# Minibinder variants against an Actinomycetes pyrophosphorylase

Target, a pyrophosphorylase or one domain of it: MMLIVSGLSGPGGVAVGGSMIVTLGVFMSRVLSTEQAKAAIGQVQSIITGGFTDQISALDAQGRVLSDPNVWDGPLAAEFRGSTWPETKAALDKAKEELEQLRGQLQKISQDIFSAGGGA

Starting binder: NNGNISIEELIERKNKFTIKFARIRIRFVRRVKGIAERGDEAGKKPPKKVMLEIKEDAIELKSMWKNEEAKEEIDKLISEVDKVIDVIDSS

In silico complex, binder last:
């Protein structure tokens, strides 16, 4: 899908139809049209709200299950509770914070695209 | 607030986040593997069903993803989970 840019903007002799390359070059320099921008926003929103949020919650629950001595106990399970899970939990909490920042930036970009009519 | 960023920067940050999240899970699973390799304690093993849930979650995330670097990290995660399951099944 995106390989057209490479072939059309190349220095090949076929690019002698320069008006086509120039037209596509101008389009590509803007990167995204309004409809392409809306689609990209939708994809990012879907992965943030459905994919990452659910999977962070699932991993948090899974780590808590493994940390329950009624589920898994012994010296090696205590090693998991004492270091492996707390370290993972700390990293997961920072990931949740980063995801919230991504969500906020998505909201701002969405507001700008839908308010401005996507191009000005 | 981090200030305004472009759509291209948002996509880049999303891709970097995916890779970071996969690496957190890989590190976690590798540590669980090391524990499982040292054998059962008092007849208990890490619950296999938790490992299968992590695998299913990773497969689902991969199906939503188009970035090749992110897919490679998710494939590494799936491979590491399978190694843990093999250790559990072999014990």
């Amino acid at each position: 899908m995106m390989l057209i840019v490479s072939g059309l903007s190349g220095p090949g002799g076929v690019a002698v139809g320069g008006s086509m390359i120039v037209t596509l070059g101008v389009f590509m320099s803007r990167v995204l049209s309004t409809e392409q921008a809306k689609a990209a926003i939708g994809q990012v929103q879907s992965i943030i709200t459905g994919g990452f949020t659910d999977q962070i919650s699932a991993l948090d629950a899974q780590g808590r299950v493994l940390s329950d001595p009624n589920v898994w106990d012994g010296p090696l399970a205590a090693e998991f509770r004492g270091s492996t899970w707390p370290e993972t939990k700390a990293a997961l909490d920072k990931a949740k914070e980063e995801l919230e920042q991504l969500r906020g930036q998505l909201q701002k970009i969405s507001q700008d695209i839908f308010s401005a009519g996507g191009g000005a | 607030n981090n200030g305004n960023i472009s759509i291209e920067e948002l996509i880049e940050r999303k891709n970097k986040f995916t890779i970071k999240f996969a690496r957190i899970r890989i590190r976690f699973v590798r540590r669980v593997k090391g524990i499982a390799e040292r054998g059962d304690e008092a007849g208990k093993k890490p619950p296999k069903k938790v490992m299968l849930e992590i695998k299913e979650d990773a497969i689902e995330l991969k199906s939503m993803w188009k970035n090749e670097e992110a897919k490679e990290e998710i494939d590494k995660l799936i491979s590491e989970v399978d190694k843990v399951i093999d250790v559990i099944d072999s014990s």

The site is a largely helical, hydrophobic surface that includes target F52, L59, F80 and I109, with W72 in a loop. Binder helix 1 lies along it and forms salt bridges with target E79, E87 and E98, while helix 2 reaches from target I47 to W72.

All structures and outcomes here are computed, and no binding is measured. Each mutant carries binder replacements and is compared with the working design, the best so far.

## F21R + L61A

Binder F21, in helix 1, rests against target F52, Q55, I56 and L92; binder L61, in helix 2, also meets F52. The pair is predicted to weaken binding greatly. No reliable pose emerges. Burying a charge and shrinking a hydrophobic side chain may both contribute.

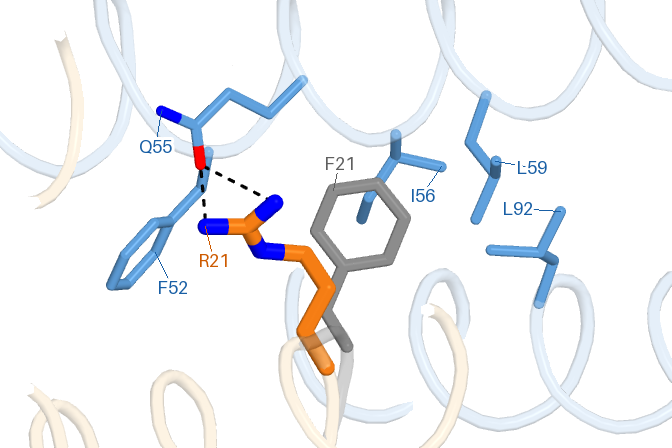
F21R beside target F52, Q55, I56 and L92, with the old side chain gray, the new orange and target residues blue. Here and below, any dashes link polar atoms that lie close in one sampled model; the description keeps to bonds found in a majority of the models.

## K14Q + R38D

In helix 1, K14 touches target V44, while R38 meets target L76 and pairs with E79. With K14Q + R38D, the binder is expected to bind far less tightly. Its placement is uncertain. Aspartate could repel target E79, though neither replacement is tested alone.

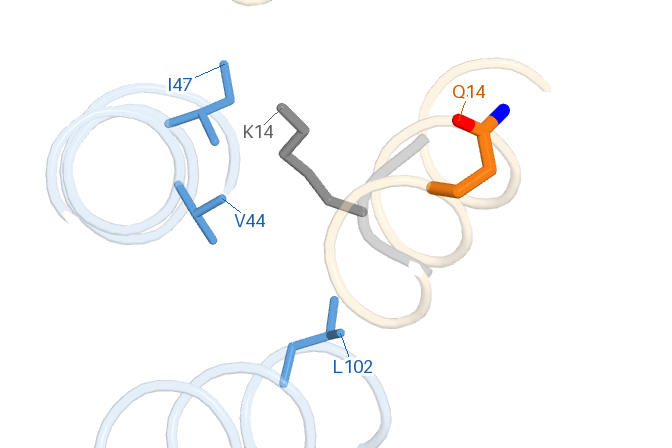
K14Q laid onto the earlier pose, near target V44, I47 and L102.

## I24V

Change: I24V, shortening a helix 1 residue that touches target A91. Predicted effect on the binder's hold: much looser. There is no dependable pose to explain why so small a change costs so much.

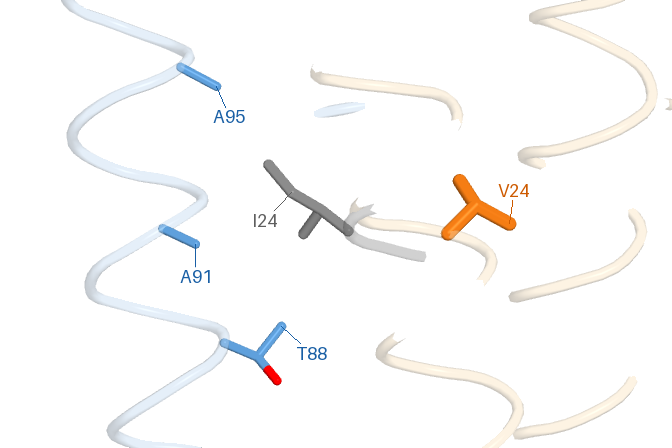
I24V laid onto the earlier pose, near target T88, A91 and A95.

## I54H

Binder I54, in helix 2, leans on target Q62. If I54H is made, binding is likely to be better. Histidine hydrogen-bonds to Q62, which may help in this setting, and binder K45 gains a backbone hydrogen bond with target W72, although binder I7 and D57 lose some packing. I54H is carried forward.

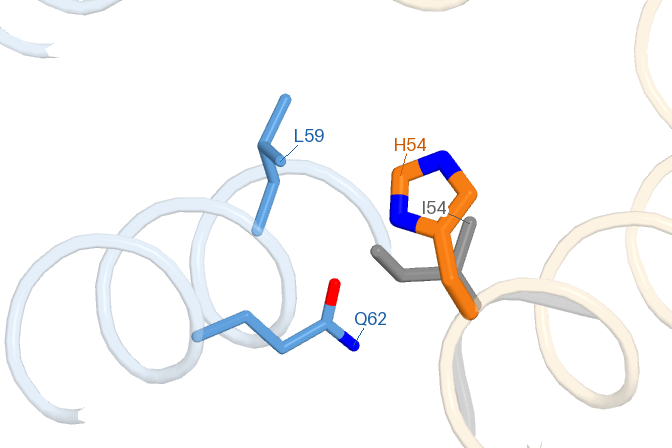
I54H beside target L59 and Q62.

## I35L + E53Y

I35, in helix 1, nestles among target W72, L76 and F80; E53, in helix 2, grazes target Q62. As a variant of the working design, I35L + E53Y is a much weaker predicted binder. Leucine keeps target F80 but trades W72 and L76 for E79, while tyrosine still only brushes Q62. Lost hydrophobic packing may matter, as may the hydrogen bonds lost by binder R31 and D57.

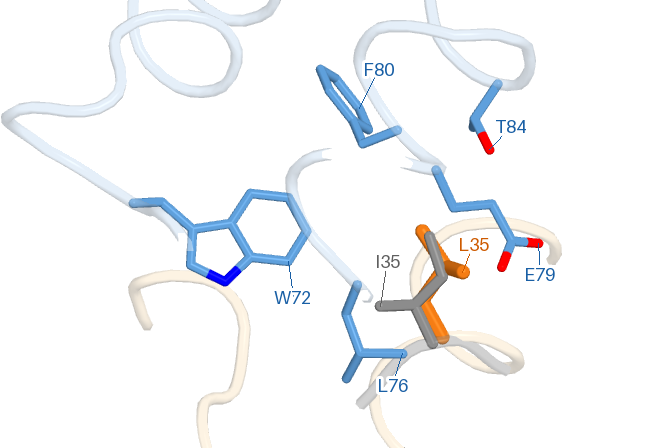
I35L among target W72, L76, E79 and F80.

## L61Y

Binder L61 now contacts target F52 and Q55. L61Y has essentially no effect on modelled binding. Tyrosine keeps both partners, suggesting room for a ring but little benefit from it. Leucine stays.

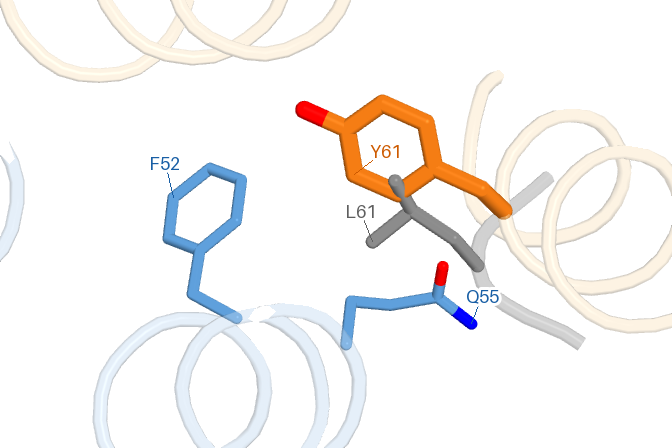
L61Y beside target F52 and Q55.

## H54S

Binder H54 hydrogen-bonds to target Q62. With H54S, the binder is expected to bind less tightly. Serine scarcely reaches Q62, and binder R31 and K45 lose hydrogen bonds to target S83 and W72. It is probably too short to offer either histidine's bond or isoleucine's bulk.

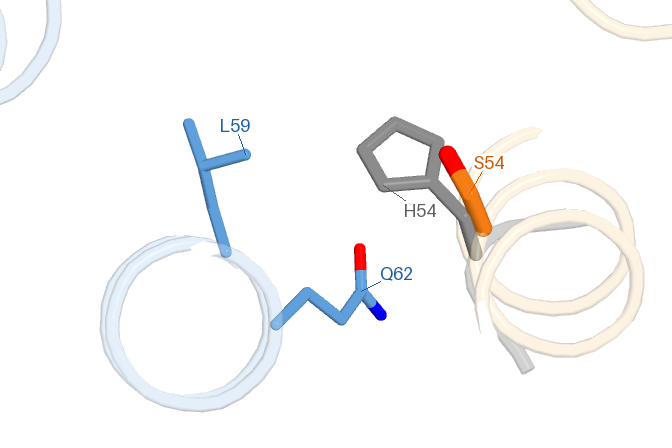
H54S beside target L59 and Q62.

## D40W + P46Y

Change: D40W + P46Y, where binder loop residue D40 skims target L76 and P46, in helix 2, sits against target W72. Predicted effect on the hold: much looser. Tryptophan takes up the W72 contact, tyrosine meets target V71, and binder K45 loses its backbone bond. The added rings may crowd this turn.

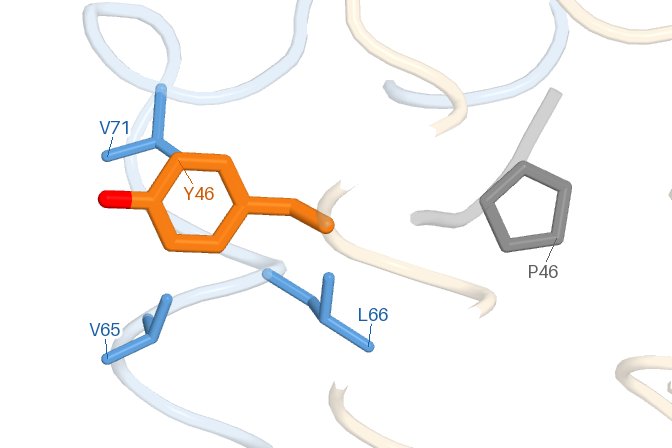
P46Y near target V65, L66 and V71, with the old binder laid onto the new pose.

## F21Y + R31S

In helix 1, F21 touches target Q55 and I56, while R31 hydrogen-bonds to target S83, touches T84 and pairs with E87. If both replacements are made, binding is likely to be poorer. Tyrosine adds target F52 and L92, but serine retains only T84. Losing arginine's polar bonds or burying a hydroxyl could be responsible.

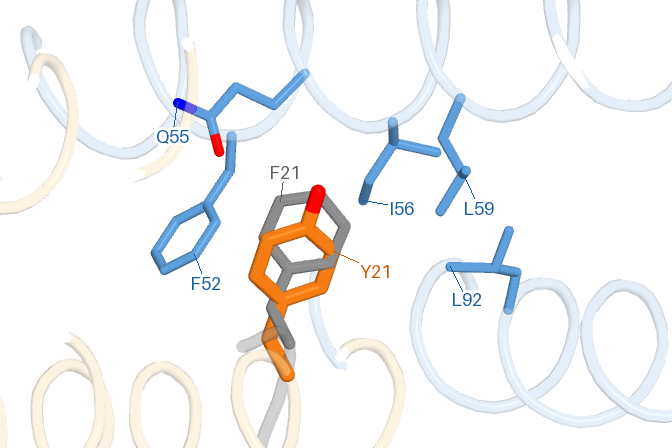
F21Y among target F52, Q55, I56 and L92.

## E8W

Binder E8, early in helix 1, contacts target L32. E8W is modelled as a far weaker binder than the working design. Tryptophan meets target V44 in a different overall pose, so the ring may favor a competing, poorer arrangement.

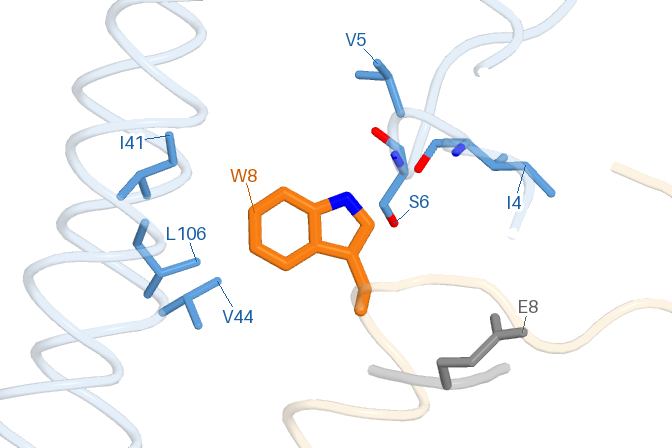
E8W near target I41, V44 and L106, with the old binder laid onto the new pose.

## P47I

Binder P47, in helix 2, touches target L66 and W72. P47I improves predicted binding. Isoleucine keeps only W72, and binder K45 loses its backbone bond, but binder D40 now hydrogen-bonds to target W72 and meets L76. Removing proline may let the neighboring loop settle more favorably. P47I joins the working design.

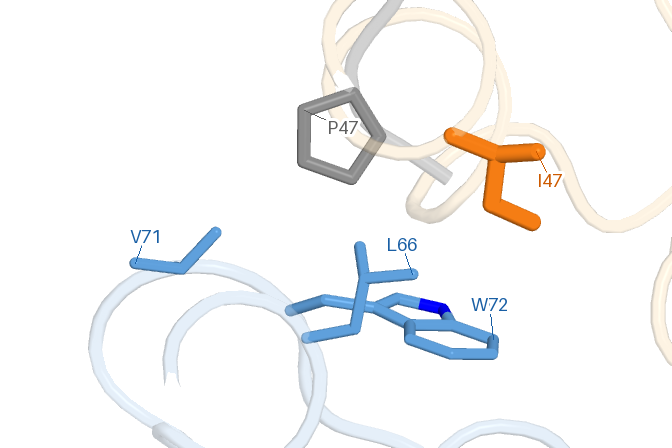
P47I beside target L66, V71 and W72.

## I47L

Binder I47 rests on target W72. With I47L, the binder is expected to bind about as tightly. Leucine reaches target L66 as well, to no clear advantage, suggesting that either aliphatic shape serves. Isoleucine stays.

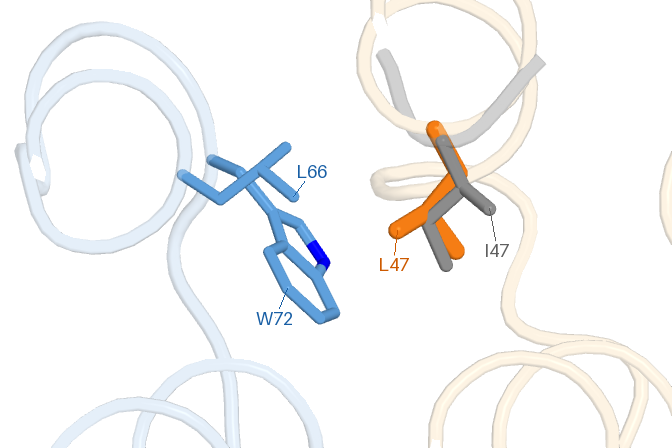
I47L beside target L66 and W72.

## H54I + W65I

Change: H54I + W65I, replacing the histidine bonded to target Q62 and a loop tryptophan lying against target I47 and F52. Predicted effect on the hold: tighter. Binder I54 only grazes target L59 and Q62, while binder I65 keeps target I47. Elsewhere, binder F17 gains target I56 and binder R27 pairs with target E87.

Since histidine wins the earlier comparison at position 54, the smaller loop residue may be letting helix 1 seat better, but W65I is never tested alone. Both replacements are carried forward.

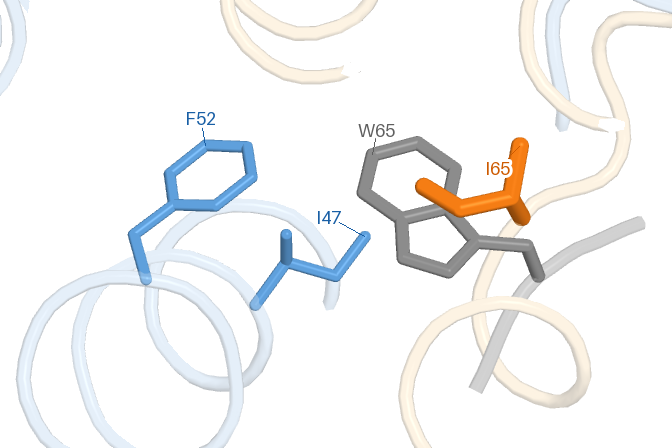
W65I beside target I47 and F52.

## S6R + I7L

Binder S6, just before helix 1, brushes target I109, and binder I7 contacts target A37 and I109. If S6R + I7L is made, binding is likely to be comparable. Arginine settles against I109 as leucine keeps only A37, perhaps an even trade. Neither is kept.

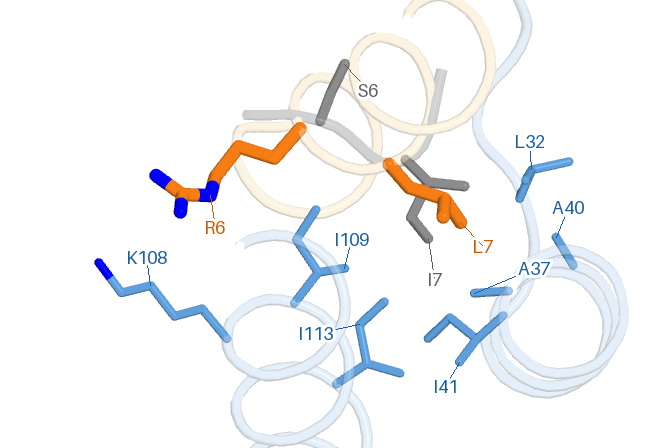
S6R and I7L near target A37, I109 and I113.

## E53L

Binder E53 now hydrogen-bonds to target Q62. E53L is predicted to be about as effective a binder as the working design. Leucine lies against Q62, so packing may substitute for the bond. Glutamate stays.

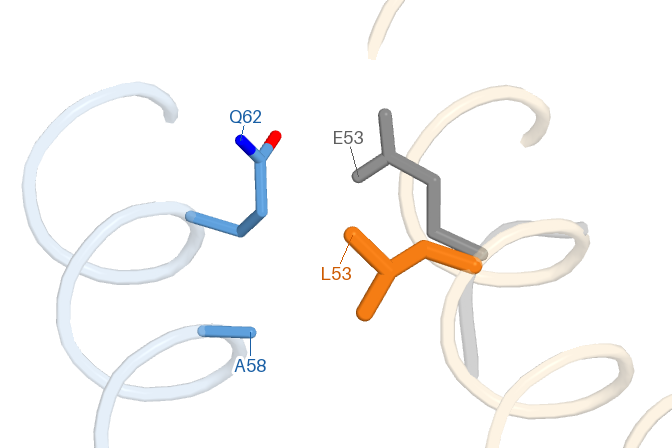
E53L beside target A58 and Q62.

## K14I

Binder K14 lies along target V44, I47 and F52. K14I leaves predicted binding about unchanged. Isoleucine keeps these partners and adds target I48, suggesting that lysine contributes mainly through its hydrocarbon stem. Lysine stays.

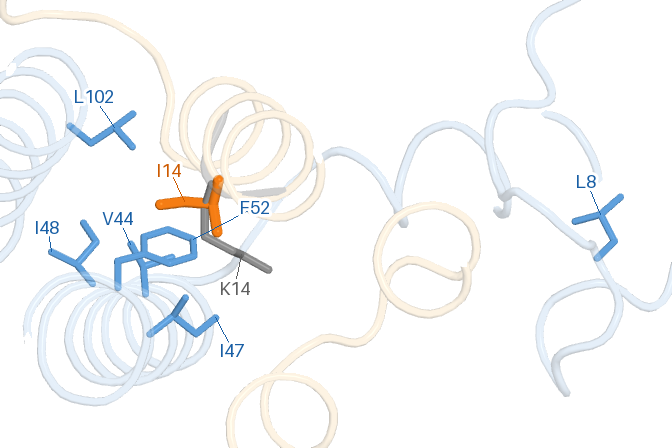
K14I among target V44, I47, I48 and F52.

## K14V + I54L

Binder K14 again starts against target V44, I47 and F52, while binder I54 skims target L59 and Q62. With K14V + I54L, the binder is expected to bind roughly as tightly. Valine loses V44 but holds I47 and F52, which may suffice, and leucine remains as peripheral as isoleucine. Neither is kept.

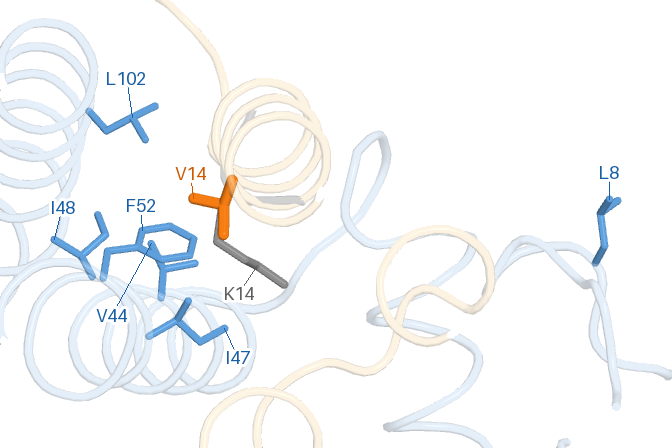
K14V near target V44, I47 and F52.

## Final design: P47I + W65I

The best design comes from the H54I + W65I mutant. With position 54 back to isoleucine, it differs from the start only by P47I + W65I. It is predicted to bind far better than the start, with a confidently modelled interface.

Final binder: NNGNISIEELIERKNKFTIKFARIRIRFVRRVKGIAERGDEAGKKPIKKVMLEIKEDAIELKSMIKNEEAKEEIDKLISEVDKVIDVIDSS

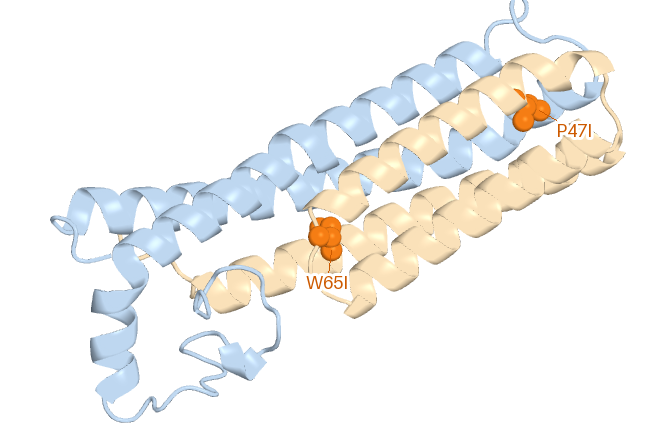
The final complex, with the target pale blue, the binder pale orange and the P47I and W65I side chains as orange spheres.

## What this target wants

The predictions favor a continuous hydrophobic face on binder helix 1: L10, F17, F21, I24, F28, V32 and I35, covering the target from I109 through F52 and L92 to F80. Basic side chains border it, with binder K20 pairing with target E98, binder R27 and R31 with target E87, and binder R38 with target E79. Several of these roles rest on modelled contacts alone.

Along helix 2 and its adjoining loops, they favor isoleucine or leucine at binder 47 against target W72, and leucine or tyrosine at 61 against target F52. Isoleucine at 65 does well alongside I54. Binder 54 accepts histidine, isoleucine or leucine depending on context, and 14 appears to need hydrocarbon more than charge.

They disfavor valine at binder 24, serine at 54 and tryptophan at 8. Paired replacements also argue, less directly, against charge at 21, removing arginine at 31 or 38, reshaping I35, and large rings at 40 and 46.